# Mutating a minibinder against a TfoX N-terminal domain-containing protein

The target is a TfoX N-terminal domain-containing protein from Actinomyces, possibly a single domain of it.

Target sequence: MATTARTAERLARLLGPGARTRPMMGEYVLYWRDRVVGGLYDERLLLKDVAAVREAAPDAPLEEPYPGARPLRRLPLPDDEHSAGALVELLEAAWDQVPPPQRRCGKRDRGPRWSR

Starting minibinder: DYKEEFNRVKRRLYSMLRHSPGLGRIREEFARDLRAFKEENYVFDESESDEEAERRTYAKFMAFFERYLARALQ

This is the structural model for those sequences.
Amino acid sequence: MATTARTAERLARLLGPGARTRPMMGEYVLYWRDRVVGGLYDERLLLKDVAAVREAAPDAPLEEPYPGARPLRRLPLPDDEHSAGALVELLEAAWDQVPPPQRRCGKRDRGPRWSR
Amino acid sequence: DYKEEFNRVKRRLYSMLRHSPGLGRIREEFARDLRAFKEENYVFDESESDEEAERRTYAKFMAFFERYLARALQ
């Protein structure tokens, strides 16, 4: 019930410089252009279920990254330049549908300030 | 190997939470608490290597998982 470093490294390499993985609890968080788009859980590529992902992969199963968690869309891991390119196109389409990084030490905002 | 031990605890806990219908409340609490625990204890730091980040937080994640496994076994 884990994801190897080799799997994470291969994914980041195939997706190119826009991708980064970070280890967490024996699994990996996947970033695309500094936004969390999903992760690797038990060797599964799971993406946040935003509209672009639902439209591109309507038959992709919804799976929990861990018990009780909000389900994510399971997509095939890319294994060549073609499948990696298709995933990059999807991540670009999804990028503005996931929140930008918001890290604030000692602060608890309800979200972006423009909604006030 | 600390990774092997962590994965053993994780596998046992996840199996119980997935397959035991009487553990629904513990499963919900686990997911909620794990999300909060990750936000509190695993922050992005570009100056820190992946191994350093894991080592720094490993004991806290292990203790968290062991606590929930103990609850599930009761």

All structures and binding effects described here are inferred by computation, and none has been observed experimentally.

## 1. Binder positions 44, 57 and 61

With histidine in place of Phe44, lysine in place of Thr57 and alanine in place of Phe61, predicted affinity rises. At the end of helix 2, Phe44 lay against the target's Arg20 and Arg22, whereas the more polar histidine hydrogen-bonds to the target's Tyr31 and meets Pro101. In helix 3, position 57 remains off the interface and little Ala61 still reaches the target's Met25. The binder resettles, bringing its Phe37 and Tyr42 against that methionine. No single mutation can be credited, and all three enter the working design.

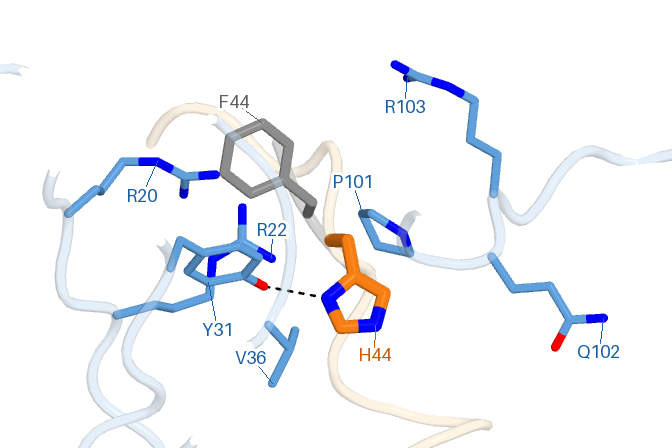
Histidine in place of Phe44 near the target's Arg22, Tyr31 and Pro101, with the old side chain gray, the new one orange and target residues blue. Here and below, any dashes link polar atoms that lie close in one sampled model; only those that persist from model to model count as bonds in the text.

## 2. Binder positions 27, 35 and 46

Lysine in place of Arg27, glutamine in place of Arg35 and aspartate in place of Glu46 leave predicted affinity about level. Lysine keeps arginine's charge and its contact with the target's Pro67 and Gly68. Position 35 only grazes the target's Tyr66, and loop position 46 finds no lasting partner with either acid. The working design is unchanged.

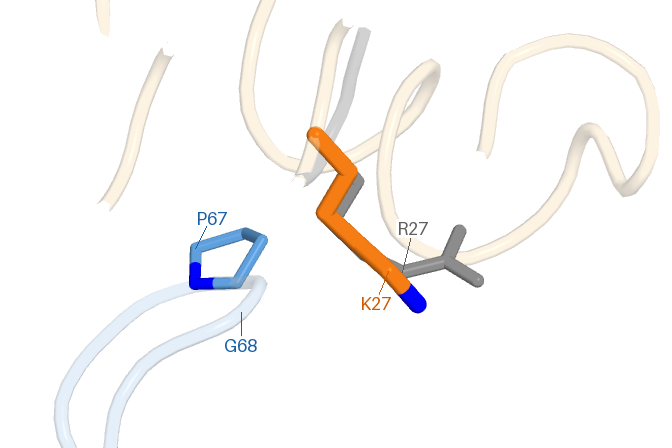
Lysine in place of Arg27 beside the target's Pro67 and Gly68.

## 3. Binder positions 17, 37 and 43

A mutant with methionine in place of Leu17, leucine in place of Phe37 and phenylalanine in place of Val43 scores far below the working design. Met17 and Leu37 keep their respective target partners, Pro67 and Met25. Position 43, however, trades a backbone hydrogen bond to the target's Arg22 for contact with Arg108, and the binder moves. The bulky ring may disturb the fit along the target's strand.

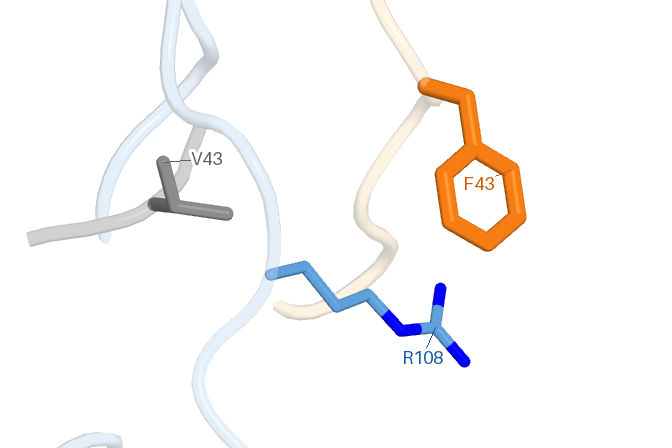
Phenylalanine in place of Val43 near the target's Arg108, with the old binder laid onto the new pose.

## 4. Binder positions 6, 30 and 40

Tyrosine in place of Phe6, methionine in place of Phe30 and alanine in place of Glu40 are predicted to weaken binding greatly. In helix 1, Tyr6 keeps contact with the target's Met25 and adds a hydrogen bond to its backbone. Met30 leans more firmly on the target's Pro67, and position 40 stays clear. Although the binder's Ala61 loses the target's Met25, the contacts hardly explain so large a drop.

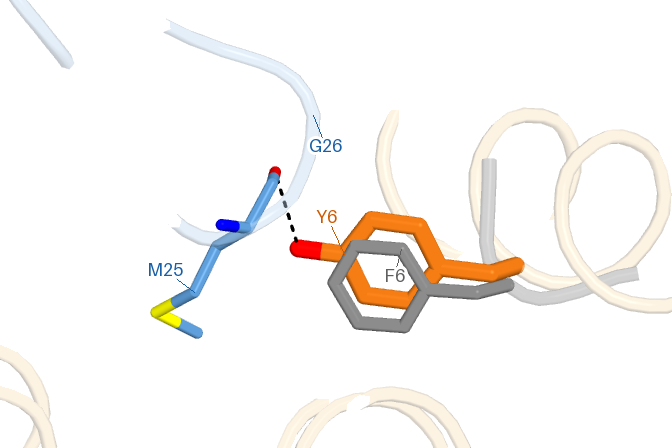
Tyrosine in place of Phe6 beside the target's Met25 and Gly26.

## 5. Binder positions 38, 39 and 61

Predicted affinity falls steeply with tryptophan in place of Lys38, aspartate in place of Glu39 and isoleucine in place of Ala61. Trp38 adds the target's Tyr66 to lysine's partners, Met24 and Met25. Asp39 newly touches the target's Pro112, and Ile61 stays on Met25. The binder's Leu34 loses that methionine, so the larger side chains may be crowding the site.

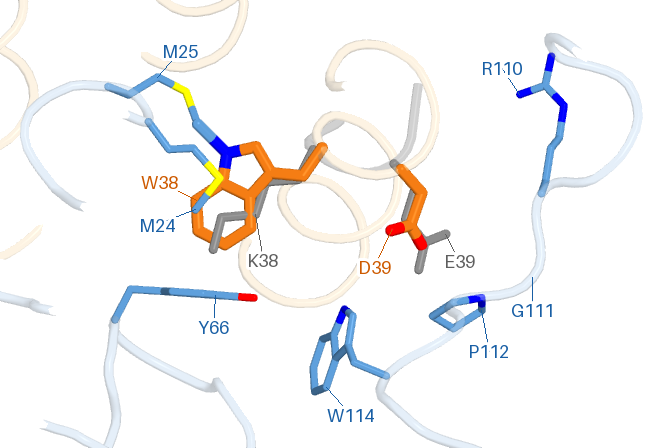
Tryptophan in place of Lys38 and aspartate in place of Glu39, with the target's Met24, Met25, Tyr66 and Pro112.

## 6. Binder positions 35, 38 and 46

The mutant with glutamate in place of Arg35, isoleucine in place of Lys38 and aspartate in place of Glu46 is predicted to bind better. From helix 2, Ile38 contacts the target's Met24, Met25 and now Tyr66, a largely nonpolar patch that plausibly prefers a compact, uncharged side chain. Asp46 forms a salt bridge with the target's Arg103, which it did not do in mutant 2, while Glu35 merely brushes Tyr66.

Nearby, the binder's Val43 gains a backbone hydrogen bond to the target's Tyr31 and contact with Val36, as His44 gives up its own bond to that tyrosine. All three mutations join the working design.

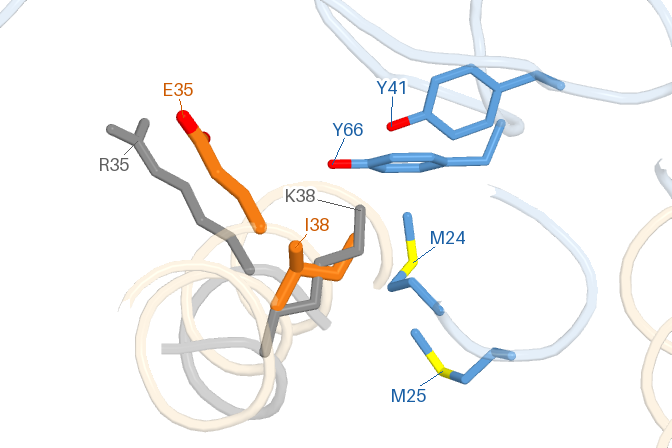
Isoleucine in place of Lys38 and glutamate in place of Arg35, near the target's Met24, Met25 and Tyr66.

## 7. Binder positions 14, 27 and 44

Phenylalanine in place of Tyr14, lysine in place of Arg27 and leucine in place of His44 are predicted to be harmless, though not helpful. Phe14 retains the target's Tyr66 and Pro67 and adds Met1, and Lys27 keeps arginine's contacts. Leu44 cannot repeat histidine's hydrogen bond to the backbone of the target's Gln102, but rests against that residue and Pro101. The bond seems dispensable, and the working design stands.

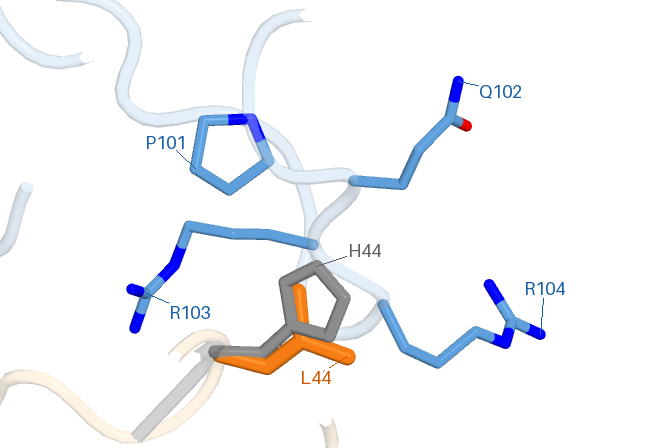
Leucine in place of His44 beside the target's Pro101, Gln102 and Arg104.

## 8. Binder positions 35, 42 and 53

With glutamine in place of Glu35, glutamate in place of Tyr42 and threonine in place of Ala53, the mutant is predicted to bind worse. Tyr42 covered the target's Pro23, Met24 and Met25 and made a backbone hydrogen bond to Arg22. Glutamate exchanges all this for a hydrogen bond to the target's Tyr31, and the binder's Val43 loses its contacts too. Positions 35 and 53 contribute little contact either way, making the missing ring the likeliest cause.

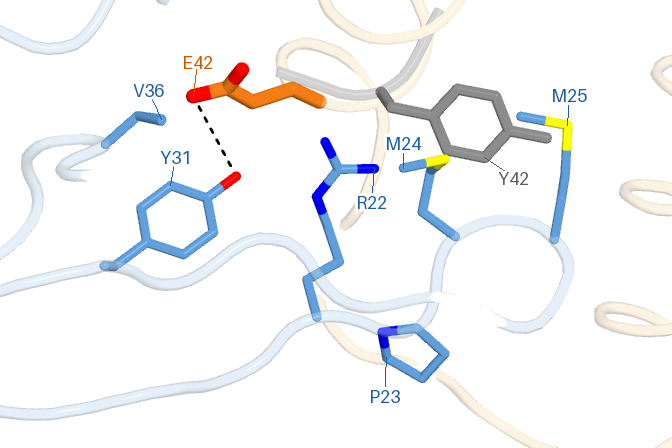
Glutamate in place of Tyr42, with the target's Arg22 to Met25 and Tyr31.

## 9. Binder positions 11, 14 and 37

Asparagine in place of Arg11, glutamine in place of Tyr14 and leucine in place of Phe37 score about even with the working design, which is retained. Asn11 stays against the target's Met1 and adds a hydrogen bond to its backbone. Gln14 keeps the target's Pro67 but loses Tyr66, and Leu37 still meets Met25. Leucine's tolerance here suggests that mutant 3 suffered mainly from its other mutations.

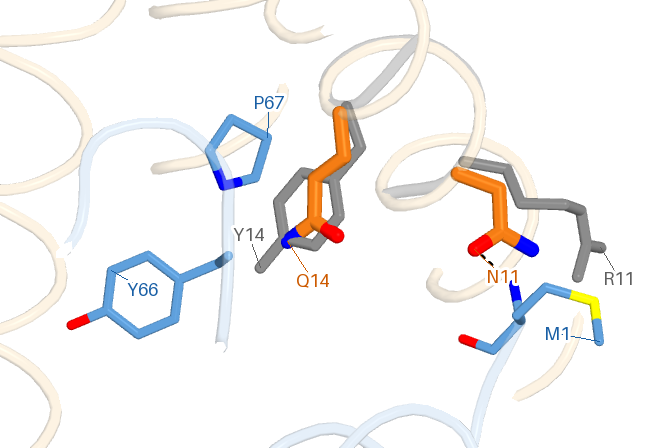
Glutamine in place of Tyr14 and asparagine in place of Arg11, near the target's Met1, Tyr66 and Pro67.

## 10. Binder positions 38, 44 and 46

Lysine in place of Ile38, phenylalanine in place of His44 and glutamate in place of Asp46 restore three starting residues, and predicted affinity falls. Lys38 lets go of the target's Tyr66, Phe44 moves from Gln102 and Arg104 to Tyr31, Asp34 and Pro101, and Glu46 makes no salt bridge with Arg103. The binder's Tyr42 and Val43 also lose their backbone hydrogen bonds, suggesting that this stretch of the interface works as a unit.

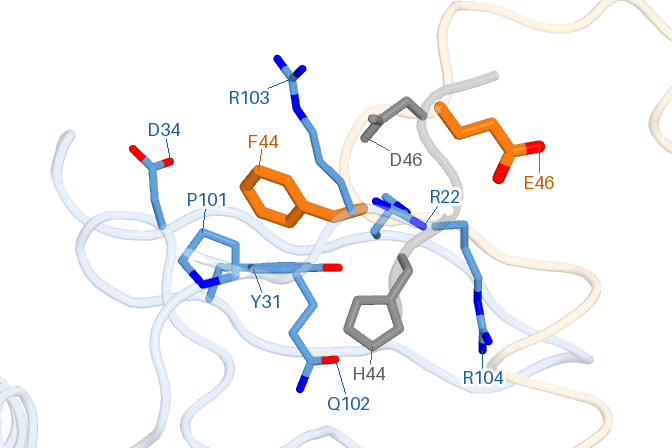
Phenylalanine in place of His44 and glutamate in place of Asp46, near the target's Tyr31, Asp34, Pro101 and Arg103.

## 11. Binder positions 6, 34 and 45

Arginine in place of Phe6, isoleucine in place of Leu34 and serine in place of Asp45 are predicted to be very harmful. The mutant cannot be placed reliably on the target, so its contacts are unknown. Previously, Phe6 and Leu34 both touched the target's Met25, and Asp45 made a backbone hydrogen bond to Arg22. A charge beside the methionine is a plausible problem, but an unconfirmed one.

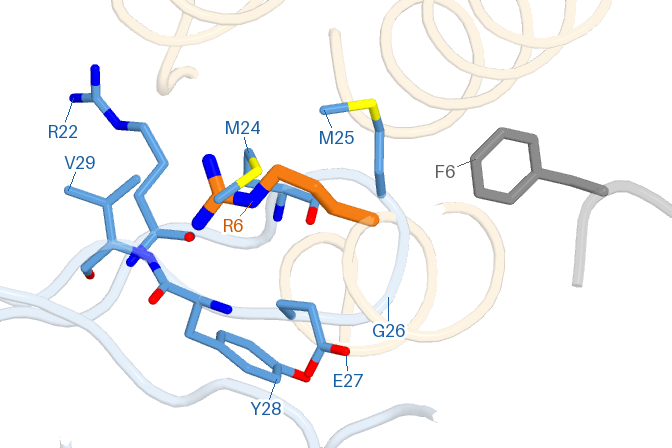
Arginine in place of Phe6 near the target's Met25, Gly26 and Glu27, with the mutant laid onto the earlier design's pose.

## 12. Binder positions 10, 34 and 42

A mutant carrying phenylalanine in place of Lys10, threonine in place of Leu34 and valine in place of Tyr42 is predicted to bind much worse. Lys10 formed a salt bridge with the target's Glu27 and hydrogen bonds to the backbone of Met1 and Met25. Phenylalanine can only lie against the target's Met1 and Ala2. Thr34 keeps just the target's Tyr66, while Val42 turns to Val29, Tyr31 and Val36. Every mutated position thus abandons the target's Met25, which probably contributes to the drop.

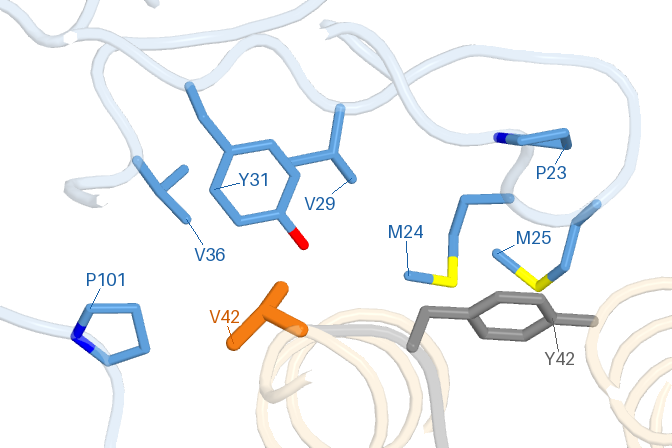
Valine in place of Tyr42, with the target's Met25, Val29, Tyr31 and Val36.

## 13. Binder positions 10, 11 and 34

Predicted affinity drops sharply with glycine in place of Lys10, tryptophan in place of Arg11 and tyrosine in place of Leu34. Glycine loses lysine's polar links and may destabilize helix 1. Trp11 only skims the target's Met1, and Tyr34 keeps Tyr66 but swaps Met25 for Met24. The binder changes position, and its Ile38 and Ala61 also leave the target's Met25. A new salt bridge from the binder's Glu35 to the target's Arg70 apparently cannot compensate.

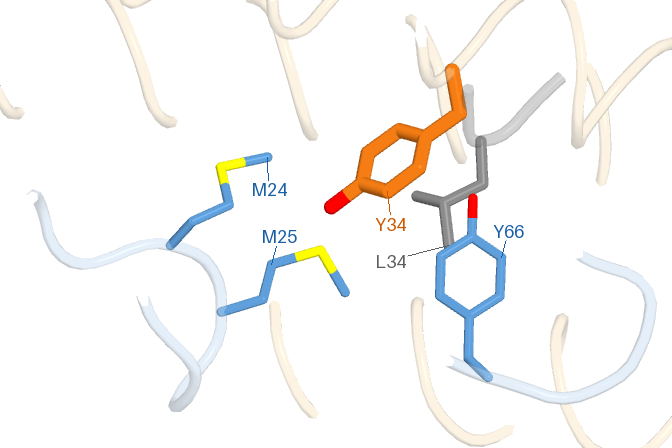
Tyrosine in place of Leu34 beside the target's Met24, Met25 and Tyr66.

## 14. Binder positions 25, 27 and 37

Glycine in place of Arg25, lysine in place of Arg27 and leucine in place of Phe37 barely alter predicted affinity. The binder's position 25 lies off the interface before and after. Lys27 preserves contact with the target's Pro67 and Gly68, as does Leu37 with Met25. These similar side chains seem to do the same job, and none of the mutations is carried forward.

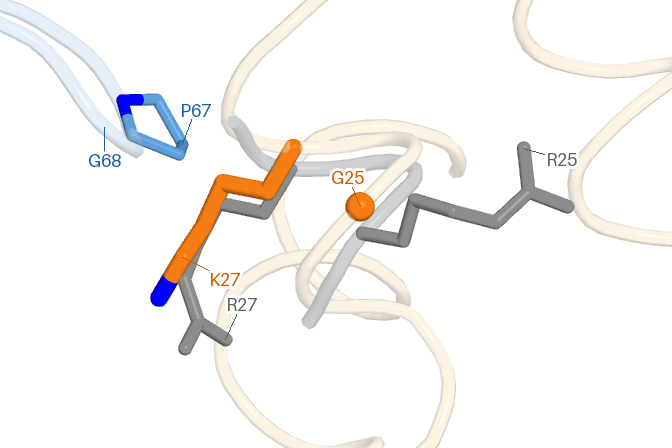
Lysine in place of Arg27 and glycine in place of Arg25, with the target's Pro67 and Gly68.

## 15. Binder positions 44, 46 and 65

With isoleucine in place of His44, glutamate in place of Asp46 and tyrosine in place of Phe65, the mutant scores close to the working design, which again stands. Ile44 keeps only the target's Arg104, Glu46 loses the salt bridge to Arg103, and position 65 still just grazes Met25. The binder's Ser47 gains a backbone hydrogen bond to the target's Arg22. The salt bridge appears optional, pointing to Lys38 or Phe44 as the likelier liability in mutant 10.

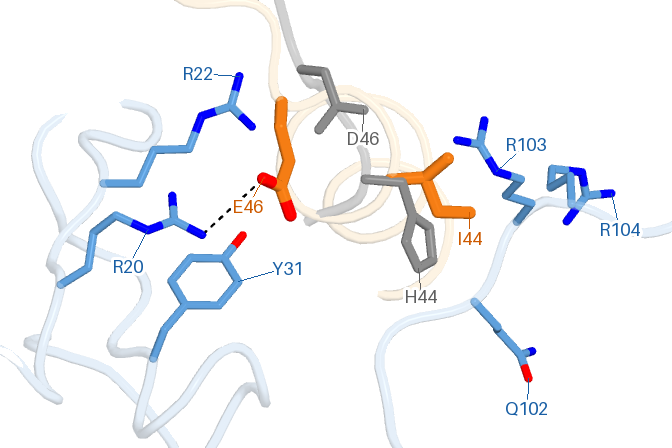
Isoleucine in place of His44 and glutamate in place of Asp46, near the target's Arg22, Gln102, Arg103 and Arg104.

## 16. Binder positions 6, 11 and 30

Methionine in place of Phe6, leucine in place of Arg11 and tyrosine in place of Phe30 are predicted to weaken binding severely. Met6 and Leu11 keep their respective target partners, Met25 and Met1, and position 30 still brushes Tyr66 and Pro67. The binder's Tyr58, however, loses both the target's Met25 and a hydrogen bond to the backbone of Gly26. As in mutant 4, both phenylalanines change together, so either might be needed to hold the helices in shape.

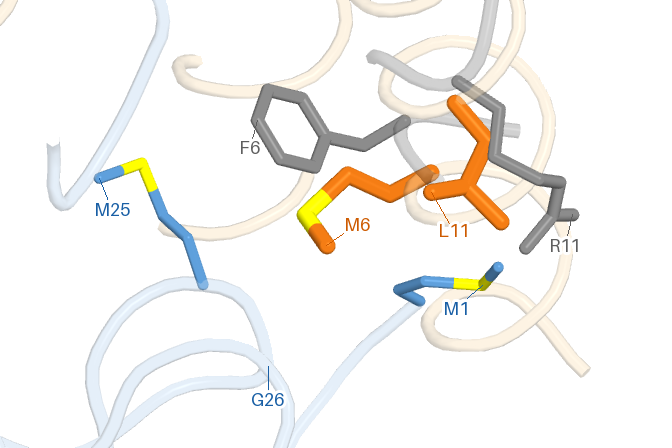
Methionine in place of Phe6 and leucine in place of Arg11, near the target's Met1, Met25 and Gly26.

## 17. Binder positions 11, 14 and 34

Isoleucine in place of Arg11, phenylalanine in place of Tyr14 and isoleucine in place of Leu34 score below the working design. All three positions keep their partners, and only the contact between the binder's Tyr42 and the target's Pro23 disappears, which explains little. Phe14 was tolerated in mutant 7, so suspicion falls on the isoleucines, whose branching near the backbone suits helices less well.

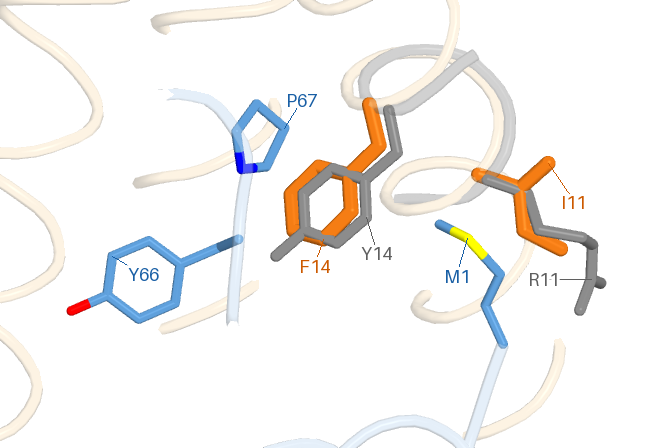
Phenylalanine in place of Tyr14 and isoleucine in place of Arg11, near the target's Met1, Tyr66 and Pro67.

## 18. Binder positions 11, 17 and 34

With lysine in place of Arg11, alanine in place of Leu17 and lysine in place of Leu34, predicted affinity falls a long way. Lys11 leaves the target's Met1, and Ala17 offers Pro67 a much smaller surface. Lys34 still touches the target's Met25 and Tyr66, but brings a charge to this nonpolar patch, probably at a cost. The binder's Ile38 also loses the target's Tyr66.

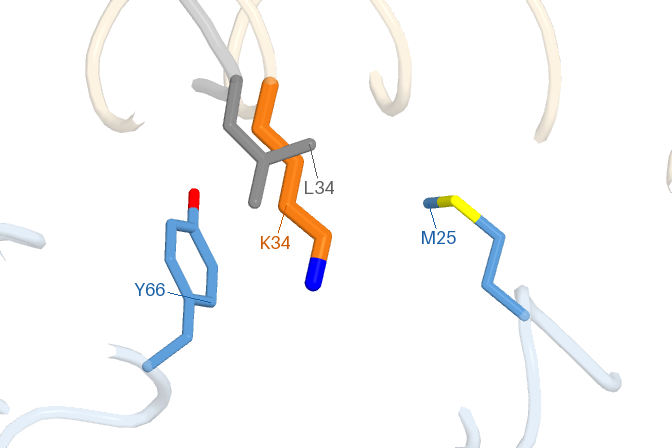
Lysine in place of Leu34 beside the target's Met25 and Tyr66.

## What this target wants from a binder

The best design is mutant 6, which combines Glu35, Ile38 and Asp46 with His44, Lys57 and Ala61 from mutant 1. It is predicted to bind far better than the starting design, with a confidently modelled interface.

Final sequence: DYKEEFNRVKRRLYSMLRHSPGLGRIREEFARDLEAFIEENYVHDDSESDEEAERRKYAKAMAFFERYLARALQ

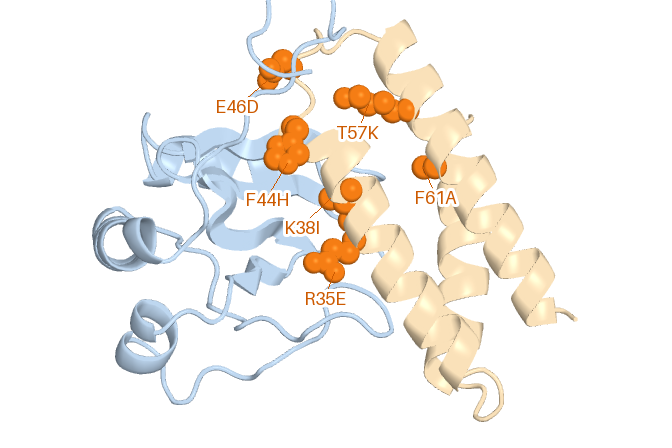
The final complex, with the target pale blue, the binder pale orange and side chains that differ from the start as orange spheres.

Since mutations always came in groups, preferences at single positions are inferences. The predictions favor enclosing the target's Met25 with nonpolar surface from the binder's Phe6, Leu34, Phe37, Ile38, Tyr42, Tyr58 and Ala61. Fit seems to matter, as every mutant replacing Phe6 or Leu34 scores lower, and compact isoleucine looks preferable to lysine or tryptophan at position 38. The predictions also favor a ring at position 42 across the target's Pro23 to Met25, and a positive Lys10 to engage the target's Glu27 and nearby backbone.

Further out, they favor keeping the binder's Leu17 against the target's Pro67, Phe30 close by, and a modest side chain at position 43, where the backbone bonds to a target strand. There is more freedom elsewhere in the binder: position 14 tolerates phenylalanine or glutamine, 27 lysine, 37 leucine, 44 leucine or isoleucine, and 46 either acid.

The predictions argue against charge or excess bulk in the nonpolar patch around the target's Met25, and against giving up that close fit for an extra hydrogen bond or salt bridge.